Target, the PEPxxWA-CTERM sorting domain-containing protein from uncultured Sphingomonas sp.: MKKFLLAAILATCGIADANAAPLIWTLHDVRFVDGGTAEGWLSFDSDAGKIGDFAITVSAGTNAAFTAATYSSSNTNSVIFDNSTLGIDHPGKLYLFRMKDSNRQFRIAAAGLPSASGGSIDLIGTAFTGECFACYPWRGFSNLGSITSAAVPEPATWAMMILGFGMVGAAARRRRQHVGVSFS
Starting binder, a 64-residue minibinder: MIIDGHHLMVGEVFNEESSDENELYELYIFDKDARQLFMDDADTSDIDEAREEVKEAYEAFIAQ

Structure prediction before any mutation:
């Protein structure tokens, strides 16, 4: 009797969690032609194809038009376009971060789509990528960099281990499974 | 969509604090050098209608 309830609960939990929790993607080695850099992170929900929270800080370089600033969800709208709509023959999307008050924009394009599995995705250069104030002035990238996210344990993997798919139980990497998901 | 070197685009927008609301799209027109010529919120939550709205904005833009 109780074993049926446990199995039902486990199956429900595994299925319900199969939809992605958003991953945090971190910018690496993104540099502007004027010596400034872009550093920070964004949250991306790969099932919904949407940006969540983010904080991206650009530094000043030799172009005086571009002071140091931080793009965050409190001061910035994030907008996503398919690269195909830009006439770019490359899979992926353009990510445009536009400050609400100044129309300062940080625009990056990714070589692939962020996935629930994480990994590393190279940023790509197009006519649209760089930083600008809507139209002018403009600074391009001297190095495009990448975005990365750590792998996330898949809910299906947890469900298979709990259901005893190997019936092996303890040999798995679960740390009491049960408790290892409490998370920092 | 590209018309005479202009990129007519509908972008998906969301904020961390979004609720059930209808401002899902922004309408953009960029020139051939990727400079923004126009931006406005779409009046609809339907992507096909938003695409018509950006075309209408372009027609008004070139009529000036």
């Amino acid at each position: 009797m109780k074993k049926f309830l446990l199995a039902a609960i486990l199956a429900t939990c595994g299925i319900a969690d199969a939809n992605a929790a958003p991953l945090i993607w971190t910018l690496h080695d993104v540099r502007f032609v004027d010596g400034g850099t872009a550093e920070g992170w964004l949250s991306f929900d790969s099932d919904a194809g949407k940006i969540g929270d983010f904080a991206i800080t650009v530094s000043a370089g030799t172009n005086a038009a571009f002071t140091a600033a931080t793009y965050s969800s409190s001061n910035t709208n994030s907008v996503i376009f398919d690269n195909s709509t830009l006439g770019i023959d490359h899979p992926g999307k353009l990510y445009l971060f536009r400050m609400k008050d100044s129309n300062r924009q940080f625009r990056i394009a990714a070589a692939g789509l962020p996935s629930a599995s994480g990994g590393s995705i190279d940023l790509i250069g197009t006519a649209f990528t760089g930083e600008c104030f809507a139209c002018y002035p403009w600074r391009g990238f001297s190095n495009l960099g990448s975005i990365t996210s750590a792998a996330v344990p898949e809910p299906a993997t947890w469900a298979m281990m709990i259901l005893g798919f190997g019936m092996v139980g303890a040999a798995a990497r679960r740390r009491r499974q049960h408790v290892g998901v409490s998370f920092s | 969509m590209i018309i005479d070197g202009h990129h007519l685009m509908v972008g998906e927008v969301f904020n961390e604090e979004s609720s059930d609301e209808n401002e899902l799209y922004e309408l953009y027109i960029f020139d051939k050098d990727a400079r923004q010529l126009f931006m406005d919120d779409a009046d609809t939550s339907d992507i096909d209608e938003a695409r018509e709205e950006v075309k209408e904005a372009y027609e008004a833009f070139i009529a000036q």

The complexes and the binding outcomes described here are all computer predictions, and none has been measured in a laboratory.

## Trial 1: position 6

The swap was histidine 6 to tyrosine, in the binder's second strand. Predicted binding was unchanged, so the working design stayed as it was. Neither His6 nor Tyr6 made a steady contact with the target. A larger aromatic ring probably matters little where it has nothing to press against.

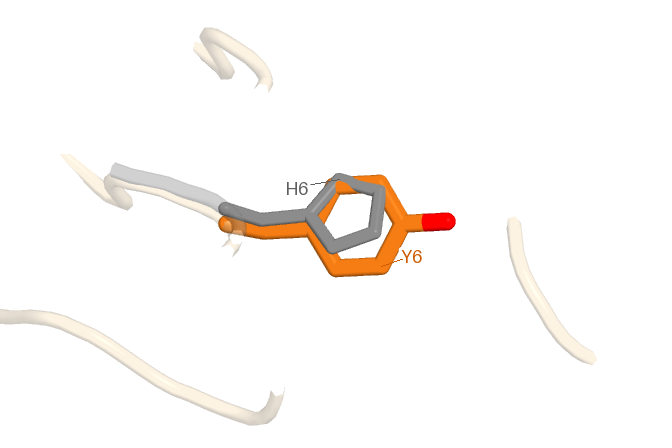
Close-up of histidine 6 to tyrosine, with the old side chain in gray and the new one in orange; no target residue (blue) is close enough to be drawn. Each close-up shows one of several predicted models, with close polar atoms joined by dashes; the text counts only contacts that most of the models share.

## Trial 2: positions 12 and 33

Two swaps were made together: glutamate 12 to alanine, in strand 2, and aspartate 33 to asparagine, in a loop. The pair outperformed the starting design in silico, and both were carried forward. Residue 12 kept its backbone-to-backbone hydrogen bond with target Ile80, while residue 33 had no steady contact before or after. The contacts therefore don't explain the gain, and the trial can't say which swap earned it. Both did remove a negative charge from the binder.

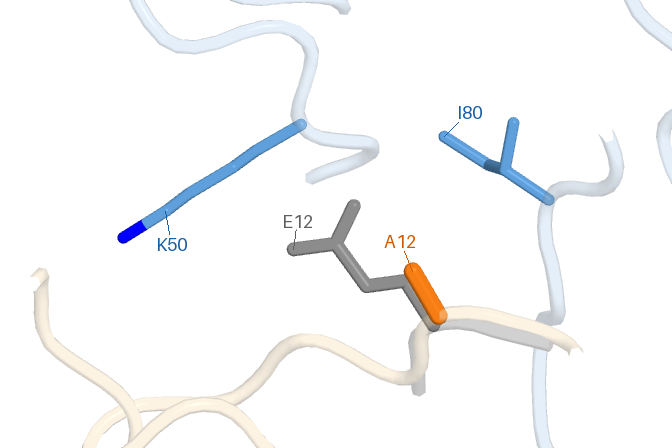
Close-up of glutamate 12 to alanine, with target residues Lys50 and Ile80.

## Trial 3: position 34

The swap was alanine 34 to glycine, in the loop after strand 3. It was superior by the score, and Gly34 joined the working design. Ala34 had packed its small side chain on target Phe128, and its backbone had bonded to target Arg107. Glycine gave up the packing but kept the backbone hydrogen bond. One possible reason for the gain is that glycine, lacking a side chain, lets the loop settle more easily against the target.

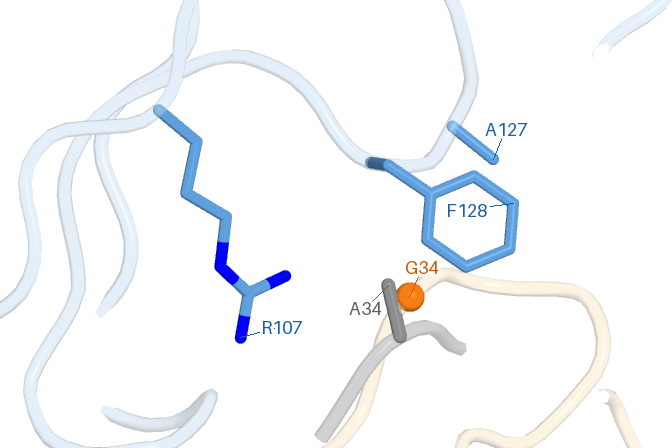
Close-up of alanine 34 to glycine, with target residues Arg107, Ala127 and Phe128.

## Trial 4: position 12

The swap was alanine 12 to aspartate. It underperformed the working design in silico, and Ala12 was retained. The backbone pairing with target Ile80 survived, but the neighborhood changed. The binder's Phe14 left target Lys50 and Ile80 for Gly52, and the binder's Asp20 lost its salt bridge with Lys50. The drop may reflect Phe14 trading two larger partners for a small glycine.

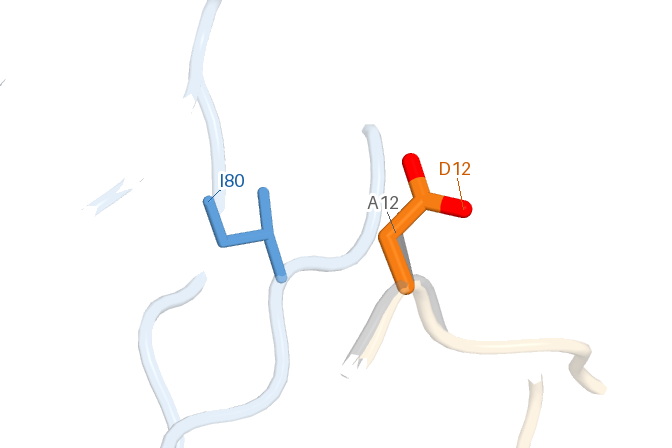
Close-up of alanine 12 to aspartate, with target residue Ile80.

## Trial 5: position 12

The swap was alanine 12 to arginine, at the same site. It was computed to be favorable, and Arg12 became part of the working design. The backbone pairing with target Ile80 held once more. The new side chain sat near target Lys50, a like charge that would normally count against it. Elsewhere, the binder's Phe30 gained packing on target Phe81, while Glu26 lost a hydrogen bond to target Asn77. These mixed changes don't settle why arginine helped.

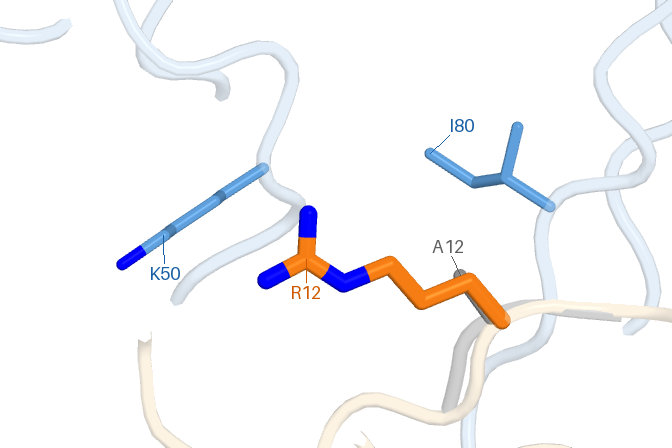
Close-up of alanine 12 to arginine, with target residues Lys50 and Ile80.

## Trial 6: position 51

The swap was arginine 51 to methionine, in the binder's first helix. Predicted binding was reduced, and Arg51 stayed. Arginine had only grazed target Thr85 and Leu86, and methionine grazed Leu86 alone. Contacts this light are a thin basis for explaining the loss, though methionine does lack arginine's charge and its capacity for hydrogen bonding.

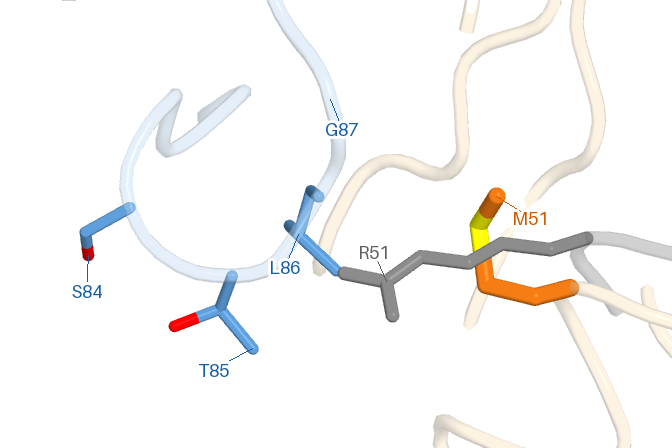
Close-up of arginine 51 to methionine, with target residues Ser84, Thr85, Leu86 and Gly87.

## Trial 7: position 30

The swap was phenylalanine 30 to methionine, in strand 3. Predicted affinity neither rose nor fell appreciably, so Phe30 remained. The phenylalanine had packed on target Phe81, Arg107 and Phe128. Methionine kept the last two but lost Phe81, and the binder's Met9 also let go of Phe128. Methionine is long and greasy too, which may be why it served about as well.

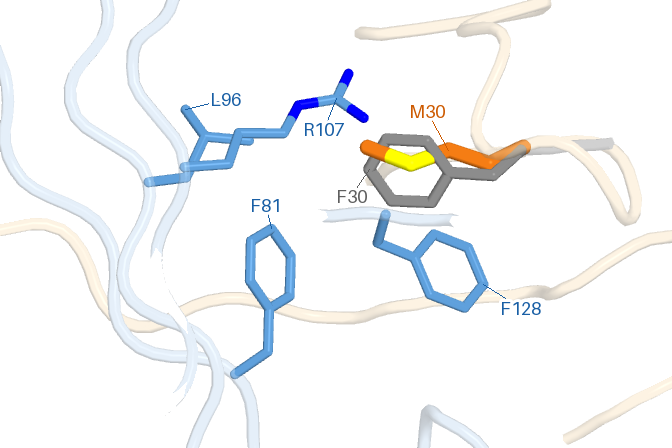
Close-up of phenylalanine 30 to methionine, with target residues Phe81, Leu96, Arg107 and Phe128.

## Trial 8: position 30

The swap was phenylalanine 30 to arginine. It was far inferior by the score, and Phe30 was kept. This time the prediction gave no placement of the binder that could be trusted, so there are no new contacts to read. A likely reason is that arginine brought a positive charge to a greasy site that already has target Arg107 beside it.

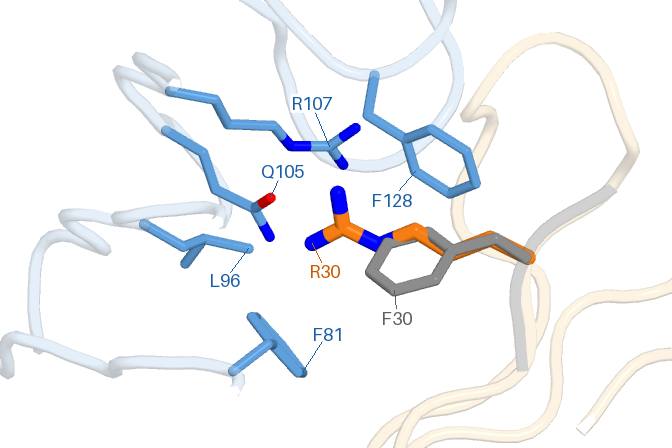
Close-up of phenylalanine 30 to arginine, with the variant laid onto the earlier design's pose and target residues Phe81, Leu96, Gln105, Arg107 and Phe128.

## Trial 9: position 26

The swap was glutamate 26 to lysine, in strand 3. It was computed to be strongly unfavorable, and Glu26 stayed. Glutamate had formed a salt bridge with target Arg98; lysine set a positive charge near that same arginine. In strand 2, Val13 lost its packing on target Asn77, Asn15 lost its hydrogen bond there, and Phe14 lost its backbone hydrogen bond to Ser78. Replacing attraction with repulsion is the plainest explanation.

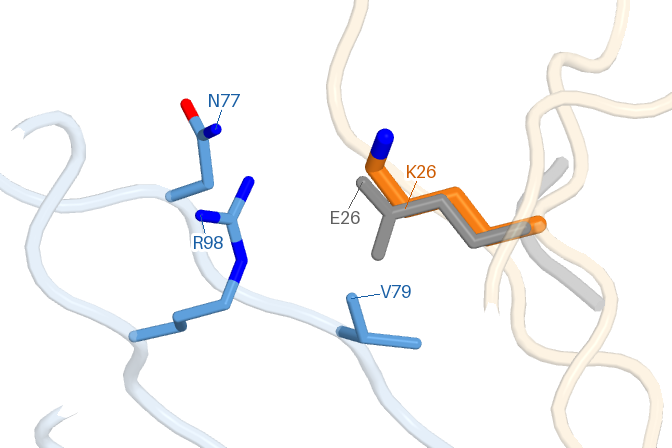
Close-up of glutamate 26 to lysine, with target residues Asn77, Val79 and Arg98.

## Trial 10: position 26

The swap was glutamate 26 to tyrosine. Predicted affinity fell a long way, and Glu26 was retained. Tyrosine made hydrogen bonds to target Asn77 and Arg98, yet it could not supply the negative charge of the former salt bridge. The strand 2 hydrogen bonds from Phe14 to Ser78 and from Asn15 to Asn77 disappeared, as did the salt bridge between the binder's Glu16 and target Lys100. With Arg98 as the partner, the missing charge probably mattered more than the added hydrogen bonds.

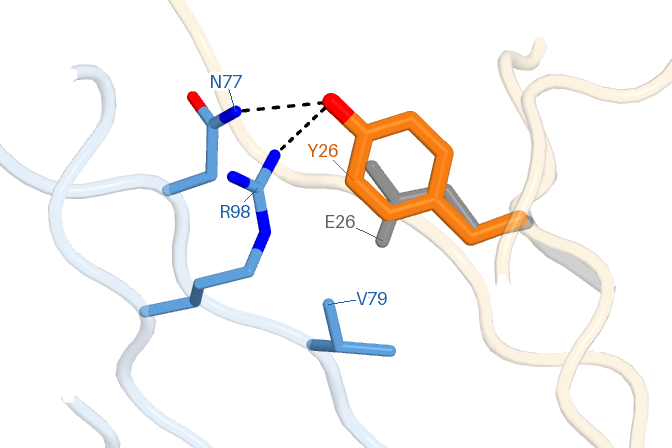
Close-up of glutamate 26 to tyrosine, with target residues Asn77, Val79 and Arg98.

## Trial 11: position 23

The swap was glutamate 23 to proline, in the loop ahead of strand 3. It greatly underperformed in silico, and Glu23 stayed. Neither residue made a steady contact with the target. Farther away, Glu26 gained a hydrogen bond to target Asn77, while Met9 lost its packing on Phe128 and Glu16 its salt bridge with Lys100. Proline is rigid, so it may have disturbed the loop's shape and acted on the interface from a distance.

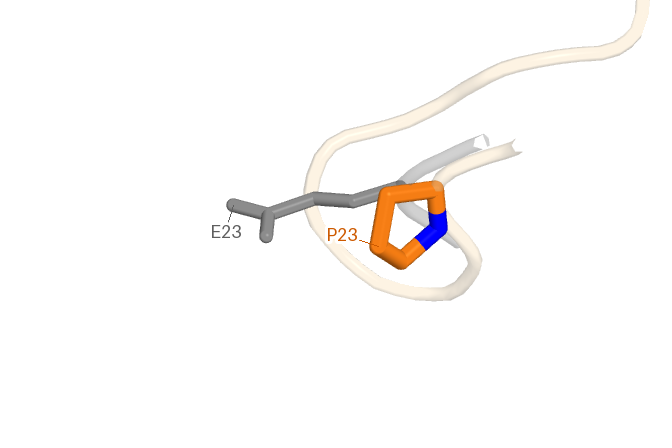
Close-up of glutamate 23 to proline; no target residue is close enough to be drawn.

## Trial 12: position 12

The swap was arginine 12 to methionine. Predicted binding was sharply reduced, and Arg12 was kept. Methionine removed the like charge near target Lys50 and preserved the backbone pairing with Ile80, so the direct contacts offer no reason for the fall. The losses lay nearby: Phe14's backbone hydrogen bond to Ser78, Asn15's hydrogen bond to Asn77, and Glu16's salt bridge with Lys100.

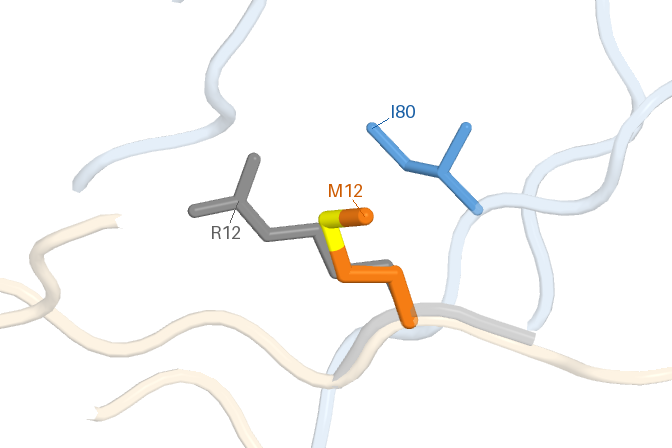
Close-up of arginine 12 to methionine, with the old binder laid onto the new pose and target residue Ile80.

## Trial 13: positions 7 and 10

Two swaps in strand 2 were made together: histidine 7 to methionine and valine 10 to phenylalanine. The pair was far inferior by the score, and neither was adopted. Met7 kept the packing on target Phe128 and added Leu86; Phe10 touched Phe81 only lightly. The whole binder moved, however, and Phe14 exchanged Lys50 and Ile80 for Ile51 and Gly52. The bulkier Phe10 may have forced that shift, but the trial can't separate the two swaps.

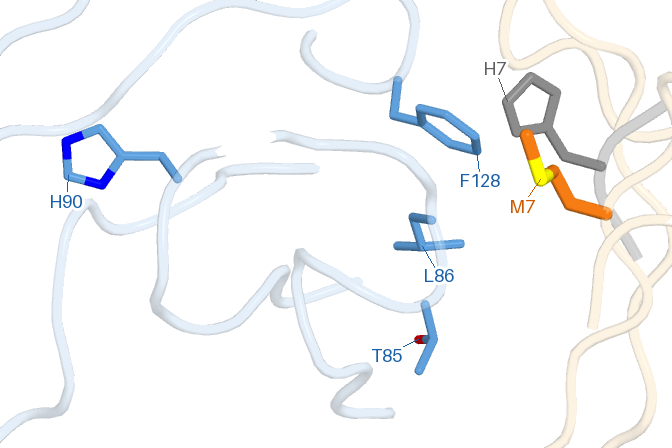
Close-up of histidine 7 to methionine, with target residues Thr85, Leu86, His90 and Phe128.

## Trial 14: positions 12 and 35

Arginine 12 to leucine was combined with arginine 35 to lysine, a loop swap. Together they were computed to be highly unfavorable, and both arginines stayed. Leu12 packed on target Lys50, and Lys35 still packed on Cys135 as Arg35 had. Yet Phe14 lost its packing on Ile80 and its backbone hydrogen bond to Ser78, and Glu16 lost its salt bridge with Lys100. Those losses may outweigh the gains, though the blame can't be assigned to either swap.

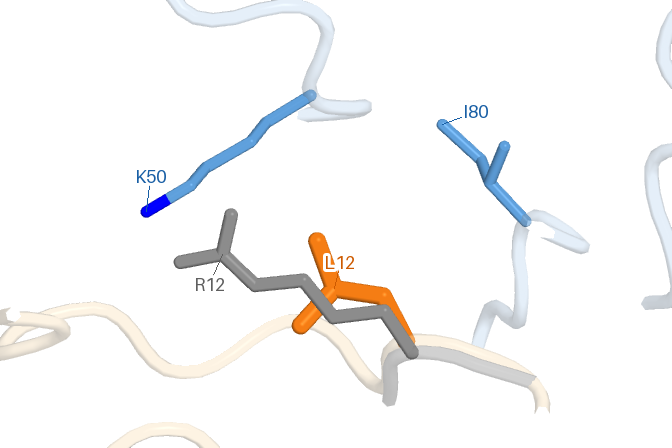
Close-up of arginine 12 to leucine, with target residues Lys50 and Ile80.

## Trial 15: positions 7 and 51

Histidine 7 to isoleucine was paired with arginine 51 to asparagine. Predicted binding was reduced, and the working design did not change. Ile7 still packed on target Phe128, as His7 had, whereas Asn51 lost the light touches on Thr85 and Leu86. Phe30 also stopped packing on Arg107. Asparagine is shorter than arginine, which may explain its lost reach, but the two effects remain tangled.

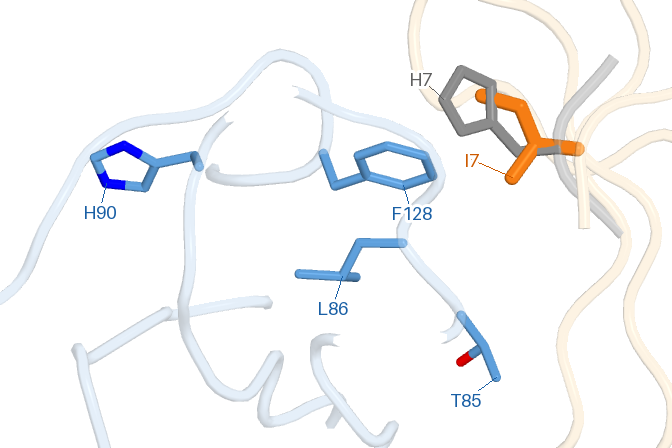
Close-up of histidine 7 to isoleucine, with target residues Thr85, Leu86, His90 and Phe128.

## Trial 16: position 14

The swap was phenylalanine 14 to valine, in strand 2. It fared far worse in silico, and Phe14 stayed. Phenylalanine had packed on target Lys50 and Ile80 and paired with Ser78 through its backbone. Valine packed on Ile51, Ser78 and Ile80 and kept some of that pairing, but the binder shifted and Asp20 lost its salt bridge with Lys50. Valine is probably too small to fill the space the ring had occupied.

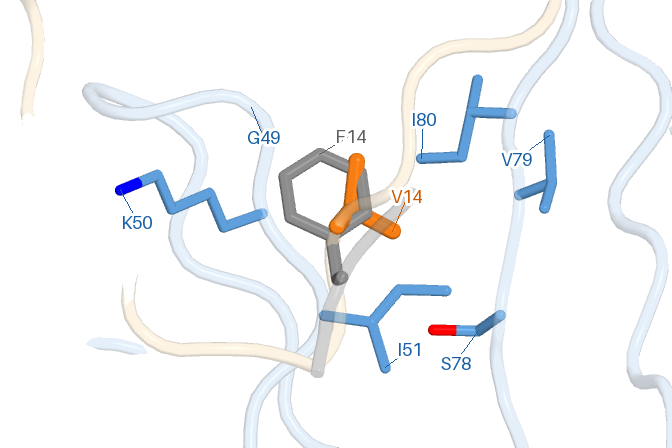
Close-up of phenylalanine 14 to valine, with target residues Gly49, Lys50, Ile51, Ser78, Val79 and Ile80.

## Trial 17: positions 14 and 30

Phenylalanine 14 to leucine and phenylalanine 30 to leucine were tried together. The pair was inferior by the score, and both phenylalanines remained. Leu14 touched more target residues than Phe14 had, among them Ile51, Val79 and Tyr95. Leu30, by contrast, kept only Phe128, losing Phe81 and Arg107, and Met9 lost Phe128 as well. The smaller side chain at position 30 may have cost more than position 14 gained, but the trial doesn't isolate either.

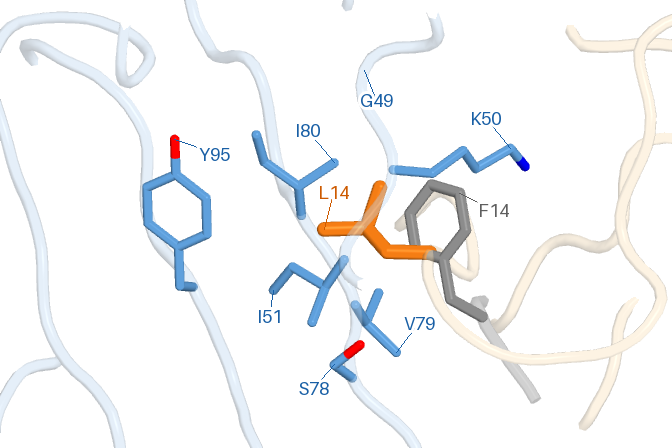
Close-up of phenylalanine 14 to leucine, with target residues Gly49, Lys50, Ile51, Ser78, Val79, Ile80 and Tyr95.

## The final design

The best design overall was the one that stood after trial 5. It carries three changes from the start: glutamate 12 to arginine, aspartate 33 to asparagine and alanine 34 to glycine. Its predicted binding is far better than the starting design's.

Final binder: MIIDGHHLMVGRVFNEESSDENELYELYIFDKNGRQLFMDDADTSDIDEAREEVKEAYEAFIAQ

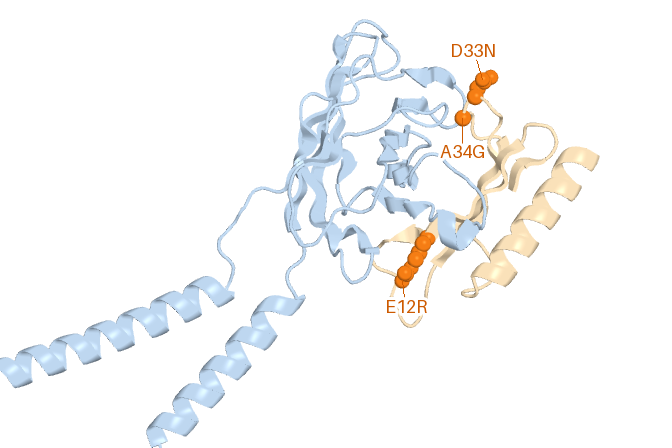
The whole final complex, with the target in pale blue, the binder in pale orange and the side chains that differ from the start as orange spheres.

## What this target wants from a binder

The predictions favor a greasy strand surface framed by acids. Position 14 favors phenylalanine, against target Lys50 and Ile80; valine was much poorer, and leucine was tested only alongside another swap. Position 30 needs a large greasy side chain facing Phe81, Arg107 and Phe128: phenylalanine and methionine scored alike, while arginine failed badly.

Position 26 calls for a negative charge to meet target Arg98, and neither lysine nor tyrosine could replace glutamate. Glu16 and Asp20 make similar pairings with Lys100 and Lys50, although neither was tested directly.

At position 12, arginine scored above alanine, aspartate and methionine, for reasons the contacts leave open. Glycine is favored at position 34, where the backbone does the bonding. Arginine is preferred to methionine at position 51, and position 6 seems tolerant. Histidine 7 was changed only in combinations, so its own worth is unsettled.

What to avoid, by these predictions, is positive charge facing Arg98 or Arg107, a shrunken side chain at position 14, and proline at position 23.